A minibinder against a Dehalococcoidia CBS domain-containing protein

Target sequence: MLRKISIANASTHPLIKAWPEDTLGDIYEKLCKHNAVVVVDTTGNFQGIISRKDAVEAIITRSDWKDIPVSEIMTKEVLYIPNHVSLAEAAETMLEADIHQLVVVGPPEGGSVAIGIITLQDVLNNAI

Starting binder sequence: MAEEFLEEVPEEELEAMLYEDYIKRAANVGGNAIELYLFKDGSAYVVYKGRVYRIVDEELLEEAKKRKEEYFELLAKLAEELQ

Co-folded model of the target and the binder:
């Protein structure tokens, strides 16, 4: 049952990173393999997140999509959820916020750092 | 002004809460990170420039709990108040 399974005990995705000066052309292959890419600056500070949805929207509306800086299309705010929270709560959070992924943070004794991404697909994969 | 809505608290107060269930929203405003923690019990905290604040204003707390979109505007306004 999803309320009994924590994020820490579920399969999630690794944190895939890009630079603010990268273009969508530089990173789209990462989005072919992963649901989202996190944009960080040279000091490791979070700048934004780019989903497959964001990439597809740019590709179908802009002929110059390969040259679009990721900083232009990324979402500059992000939701984090701690890995001790249940999959049910993660799903509820994504549905309430109308988003498809959350950044997972590790345990407090490790500094509560970002360690991965969880998606609604991950929740479905663990429903059984 | 900010004192009417936010009470600065020791960081240890928030650190003890991180074992509870929460959602964190974060943004970078003018080169500075601002974070909003919303806990399951309805309490909320803001972290800005290394200082921790508890939201003490009932209207602001309800706004933080109900805003599912455009949190950036709220976080930007809070960052300006805490300058």
């Amino acid at each position: 049952m999803l309320r009994k399974i924590s994020i820490a005990n579920a399969s999630t995705h690794p944190l895939i990173k890009a630079w603010p000066e990268d273009t969508l052309g530089d990173i789209y292959e990462k989005l072919c393999k992963h649901n989202a890419v996190v944009v960080v600056d040279t000091t490791g500070n979070f700048q934004g997140i780019i989903s497959r949805k964001d990439a597809v929207e740019a590709i179908i509306t802009r002929s110059d999509w390969k040259d679009i800086p990721v900083s232009e299309i990324m979402t500059k705010e992000v939701l984090y959820i701690p890995n001790h929270v249940s999959l049910a709560e993660a799903a509820e959070t994504m549905l309430e916020a109308d988003i498809h992924q959350l950044v997972v943070v590790g345990p407090p004794e490790g500094g509560s750092v970002a360690i991965g991404i969880i998606t609604l697909q991950d929740v479905l994969n663990n429903a059984i | 002004m900010a004192e009417e809505f936010l009470e600065e608290v020791p960081e240890e107060e928030l650190e003890a809460m991180l074992y509870e269930d929460y959602i964190k929203r974060a943004a970078n405003v003018g080169g500075n990170a601002i974070e909003l923690y919303l806990f399951k019990d309805g309490s909320a905290y803001v972290v800005y420039k290394g200082r921790v604040y508890r939201i003490v204003d009932e209207e602001l707390l309800e706004e933080a709990k109900k805003r599912k979109e455009e949190y950036f505007e709220l976080l930007a306004k809070l960052a300006e108040e805490l300058q």

The site on the target combines a strand around V78–P82, loop residues including E77, H84 and P108, and a helix carrying E89, T93 and A97. Strand 2 of the 83-residue binder runs alongside the target strand, with backbone hydrogen bonds from binder K24 to target Y80 and binder A26 to target V78. All structures and binding outcomes here come from computation, and none has been measured. Each mutant is built on the baseline, the best design so far, and every edit is to the binder.

Mutant 1. Y22E replaces a strand 2 tyrosine that rests against target P82. When it is applied, contact with the target should weaken sharply. No reliable complex emerges. Aromatic rings stack well against proline, and a charged glutamate probably cannot supply that flat surface.

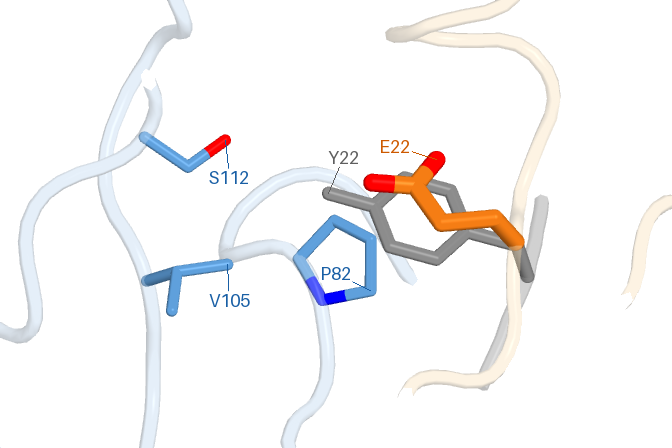
Y22E near target P82, V105 and S112, with the old side chain gray, the new one orange and target residues blue. These views use one predicted model apiece and draw its polar contacts as dashes; the description keeps to bonds found in a majority of the models.

Mutant 2. E20G alters a loop residue whose backbone hydrogen-bonds to target H84, and E69S a helix 3 residue with no lasting target contact. Together they make the predicted interaction stronger, and both enter the baseline. G20 keeps the backbone bond, and S69 grazes target E77. Shedding negative charge may help near an acidic site, though the edits cannot be credited separately.

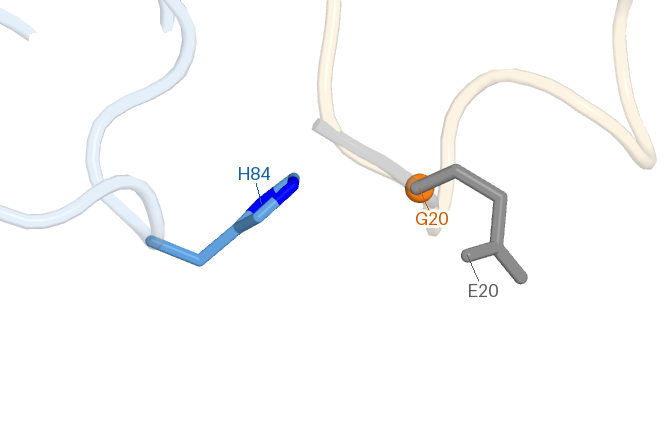
E20G beside target H84.

Mutant 3. L74K changes a helix 3 leucine that makes no stable contact with the target. It raises predicted affinity and is carried forward. K74 also stays off the target, but binder R67 gains a hydrogen bond to the backbone of target A97. The benefit is presumably indirect.

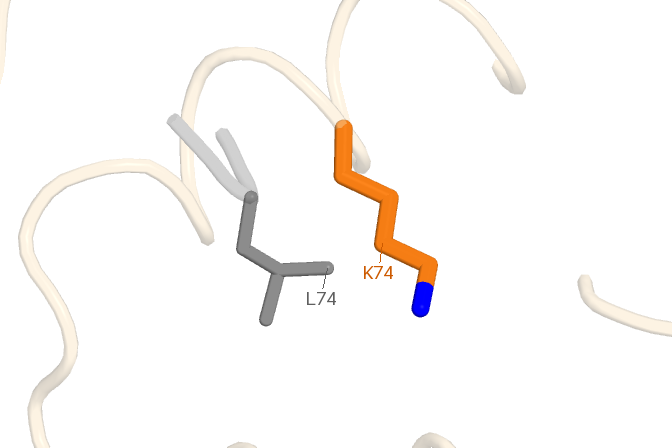
L74K, with the old binder laid onto the new pose and no target residue close enough to draw.

Mutant 4. K24F and N28V both fall in strand 2, where K24 pairs with and leans on target Y80, and N28 skims target Q47. The pair is predicted to be strongly affinity-reducing. The binder finds no dependable placement, so it is unclear which of these hydrophobic replacements is responsible.

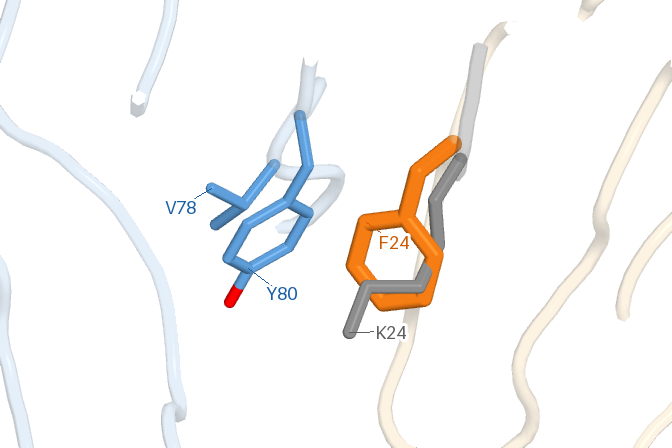
K24F near target V78 and Y80, with the mutant laid onto the earlier design's pose.

Mutant 5. E4D shortens an acidic loop residue and E58K reverses a charge in helix 2; neither position holds a target contact. Think of the pair as a predicted upgrade to binding, and both edits join the baseline. The new residues also stay off the target, so contacts do not explain the gain. A less negative binder may suit this site.

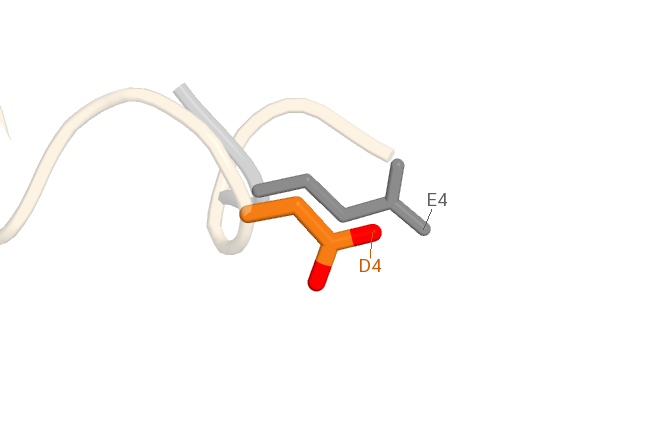
E4D, with no target residue close enough to draw.

Mutant 6. N28S shortens a strand 2 asparagine that, in the current baseline, hydrogen-bonds to the backbone of target F46. With this edit, contact should weaken greatly. S28 only brushes target Q47 and K76, and binder R67 leaves target L79. Serine probably lacks the reach of the amide that secures this end of the strand.

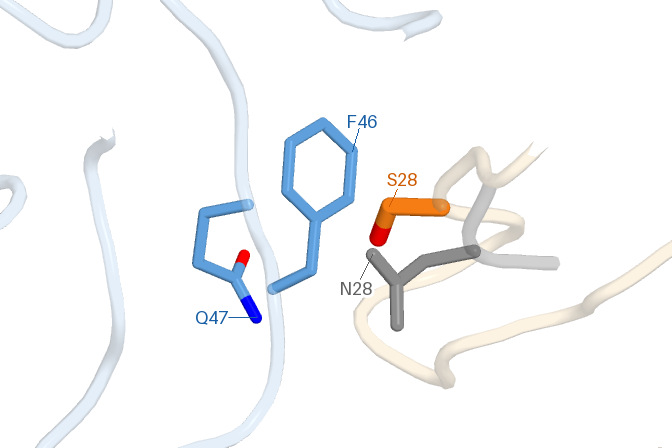
N28S near target F46 and Q47.

Mutant 7. D21E lengthens a loop residue that touches target V85 and sits near the like charge of target E89. A26Y enlarges the strand residue that pairs with target V78 and lies against target Y80. The modelled interaction is weaker. The binder adopts a different pose: E21 loses its contacts, while Y26 pairs with target Y80 and touches target P82. The ring may not fit the original strand alignment, though its effect is not isolated.

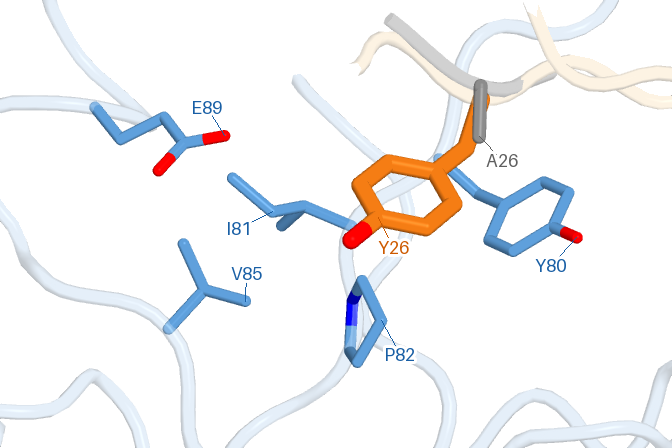
A26Y near target Y80, I81, P82, V85 and E89, with the old binder laid onto the new pose.

Mutant 8. K40E reverses the charge of a loop lysine that formed a salt bridge with target E89 in the starting design and now just reaches it. The edit lowers predicted affinity. E40 puts a negative charge near that same glutamate, so repulsion is the likely cause.

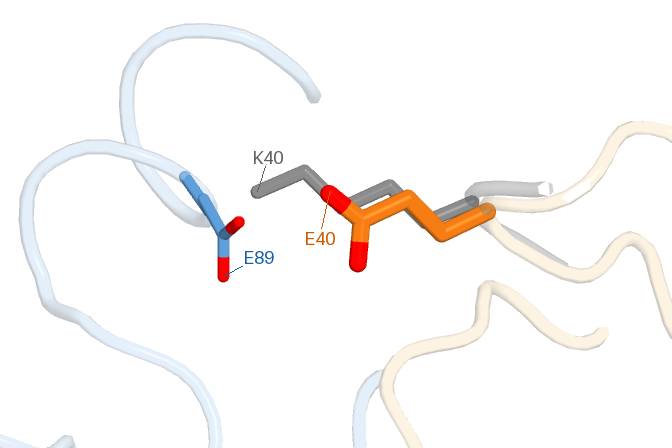
K40E near target E89.

Mutant 9. R25M in strand 2 and R67K in a loop replace arginines that each form a salt bridge with target E77 and lie against target L79; R67 also touches target A97. The pair is computed to be strongly affinity-reducing. M25 retains only L79, and K67 turns to target E96. Binder S69 settles against target E77, but binder F72 leaves it, and binder Y19 loses its bond to target H84. Losing the charge pairing at E77 plausibly loosens the wider interface.

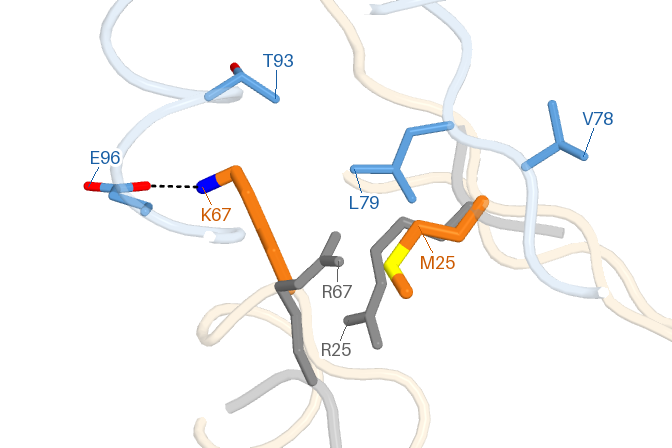
R25M and R67K near target V78, L79, T93 and E96, with the old binder laid onto the new pose.

Mutant 10. A27Y puts a large ring on strand 2, where alanine lightly touches target K76. Think of it as a predicted downgrade to binding. Y27 lies against target K76 and E77, and binder I23, A26 and N28 pick up contacts. However, binder R25 no longer rests on target E77, nor binder R67 on target L79. The ring may crowd the arginines out of more valuable positions.

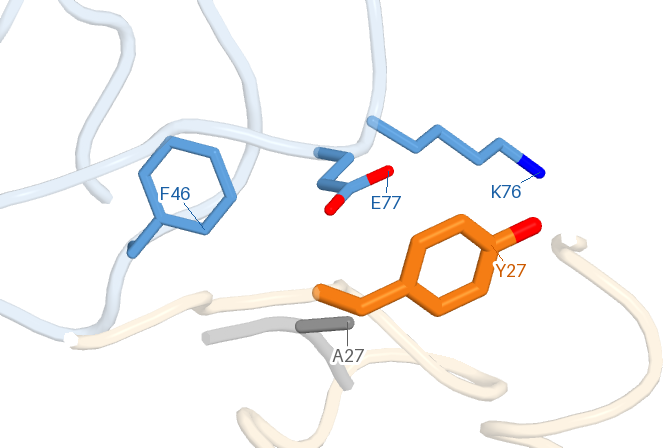
A27Y near target F46, K76 and E77.

Mutant 11. I23V and A27G trim strand 2 residues that touch target T93 and, faintly, target K76. When they are applied, contact should weaken. V23 keeps T93 and adds target L79, and G27 still skims K76, but binder N28 loses its bond to the target F46 backbone. Glycine may make the strand too flexible, though I23V could also contribute.

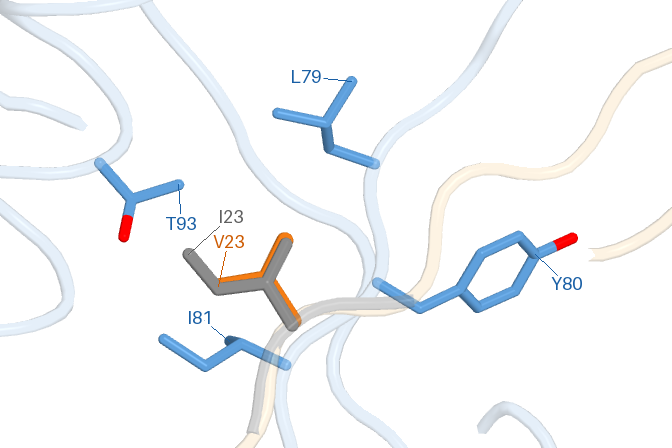
I23V near target L79, Y80, I81 and T93.

Mutant 12. Y22I swaps the ring resting on target P82 for a branched aliphatic side chain. It makes the predicted interaction far weaker. The complex has no trustworthy pose, which suggests that hydrophobicity alone is insufficient here.

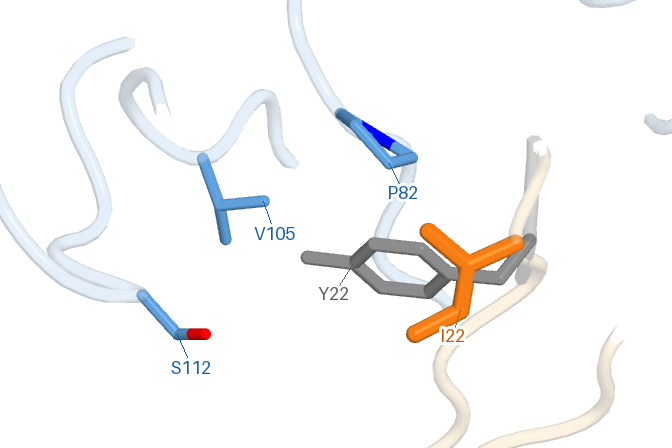
Y22I near target P82, V105 and S112.

Mutant 13. Y22W offers target P82 an indole in place of the tyrosine ring. Predicted affinity stays about level, and the baseline keeps tyrosine. W22 retains P82 and reaches target V105. Binder I23 gains target I81, while binder Y19 loses target E109. A broad aromatic face seems to be what matters, with extra size bringing no net benefit.

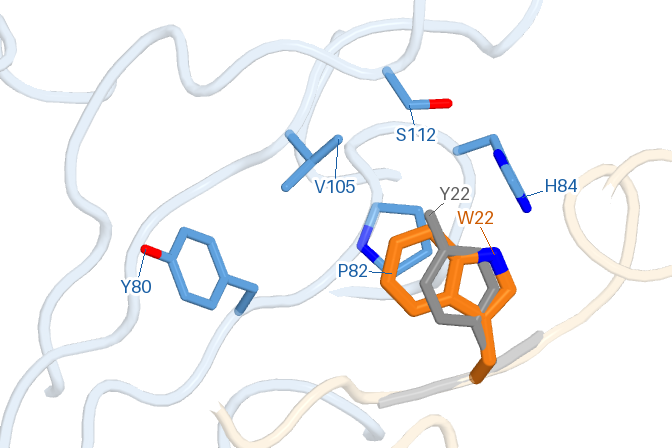
Y22W near target Y80, P82, H84, V105 and S112.

Mutant 14. Y22N places a small, neutral amide where tyrosine meets target P82. The edit is predicted to be severely affinity-reducing. No credible binding arrangement appears. Glutamate, isoleucine and asparagine differ in charge and polarity, so the missing ring is their likeliest shared problem.

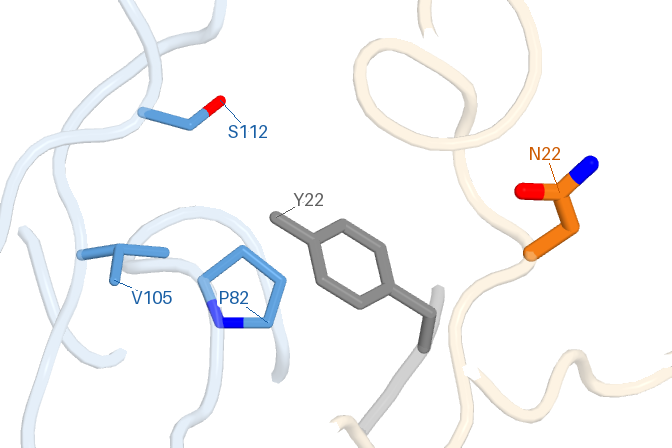
Y22N near target P82, V105 and S112.

Mutant 15. Y19L changes a helix 1 residue that touches target P108 and E109 and bonds through its backbone to target H84. R67N removes the arginine spanning target E77, L79 and A97. Think of the pair as a large predicted downgrade. L19 keeps only P108, and N67 merely grazes target E96. Binder D21 gains a hydrogen bond to target H84, but binder L18 slips off target P108 and binder R25 stops resting on target E77. Separate parts of the interface suffer, so either edit could be to blame.

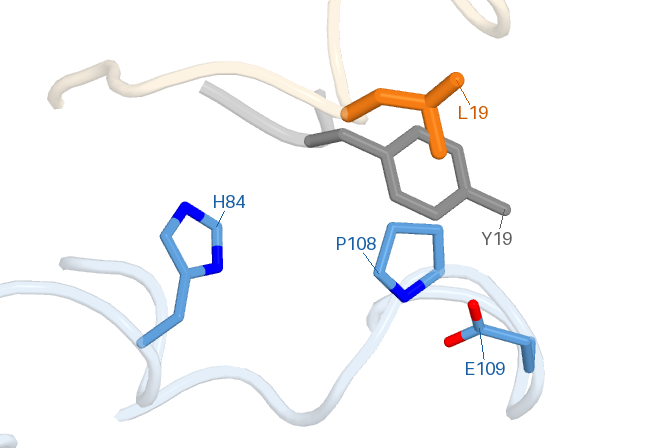
Y19L near target H84, P108 and E109.

Mutant 16. L18F enlarges a helix 1 residue lying against target P108, and D21S removes the acid beside target V85 and E89. Contact should persist at about the same strength, and the baseline stands. F18 keeps P108, while S21 gives up V85 and hydrogen-bonds to E89. Both positions may be tolerant, or the edits may offset each other.

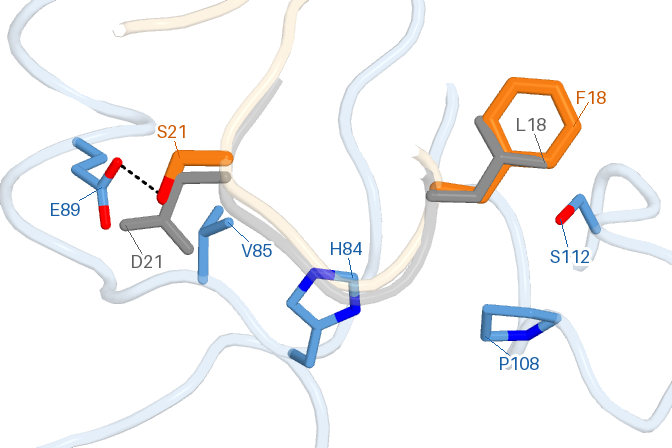
L18F and D21S near target H84, V85, E89, P108 and S112.

Mutant 17. R25Q neutralizes the strand arginine that engages target E77 and L79, and F72W enlarges a helix 3 ring resting on E77. The modelled interaction is much weaker. Q25 keeps only L79, and W72 hydrogen-bonds to E77. Binder R67 loses its salt bridge and its L79 contact, and binder N28 releases the target F46 backbone. A neutral hydrogen bond probably cannot replace the charge pairing, although neither edit is tested alone.

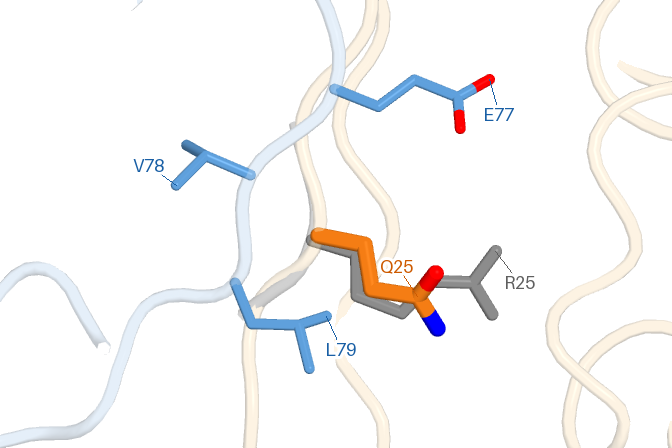
R25Q near target E77, V78 and L79.

Mutant 18. Y19N replaces the tyrosine at target H84, P108 and E109, and N28Y the asparagine bonded to the target F46 backbone. The pair lowers predicted affinity. N19 keeps H84 and P108 but loses E109, while Y28 trades F46 for a hydrogen bond and close contact with target Q47. That exchange may be unfavorable, but the smaller residue at 19 could also matter.

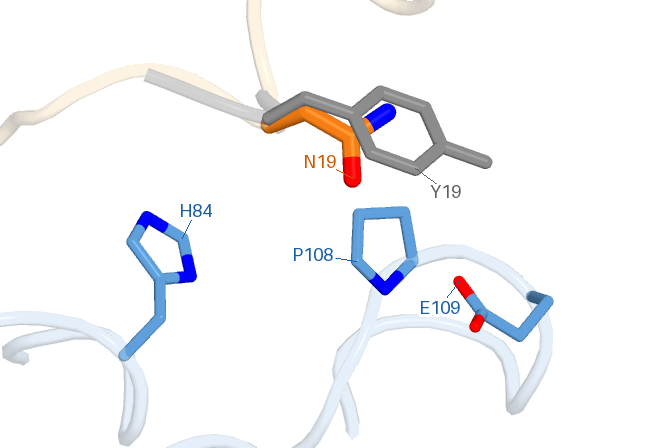
Y19N near target H84, P108 and E109.

The best design overall is mutant 5, which carries E4D, E20G, E58K, E69S and L74K. Its modelled interface is confident, and it is predicted to bind far better than the starting design.

Final binder sequence: MAEDFLEEVPEEELEAMLYGDYIKRAANVGGNAIELYLFKDGSAYVVYKGRVYRIVDKELLEEAKKRKSEYFEKLAKLAEELQ

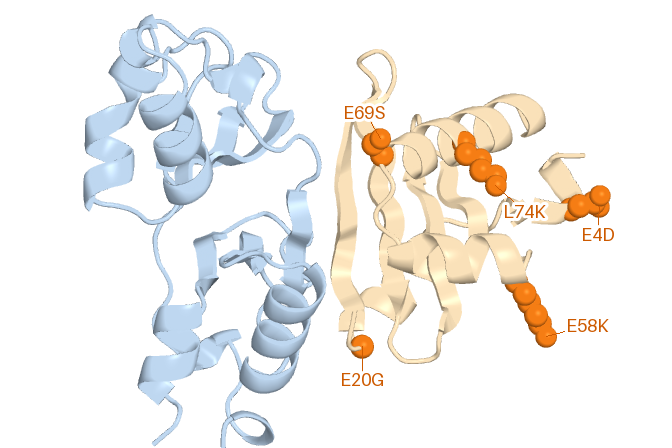
The final complex, with the target pale blue, the binder pale orange and side chains that differ from the start shown as orange spheres.

The predictions favor a binder strand that pairs with target V78 and Y80 through binder A26 and K24. Binder position 22 needs an aromatic ring against target P82, either tyrosine or tryptophan. Position 28 does best with asparagine, which reaches the target F46 backbone. Arginines at binder 25 and 67 appear valuable for pairing with target E77 and covering target L79, though they were only changed alongside other edits. Binder L18, Y19 and G20 hold the target's P108 and H84 region, and binder I23 and F72 add contact with target T93 and E77.

The predictions argue against non-aromatic residues at binder 22, an acid at 40 facing target E89, and bulk at 27 and probably 26. Every retained mutant leaves strand 2 untouched and makes the binder less negative, mostly at positions with little target contact. That trend is worth following, although charge is not established as its cause.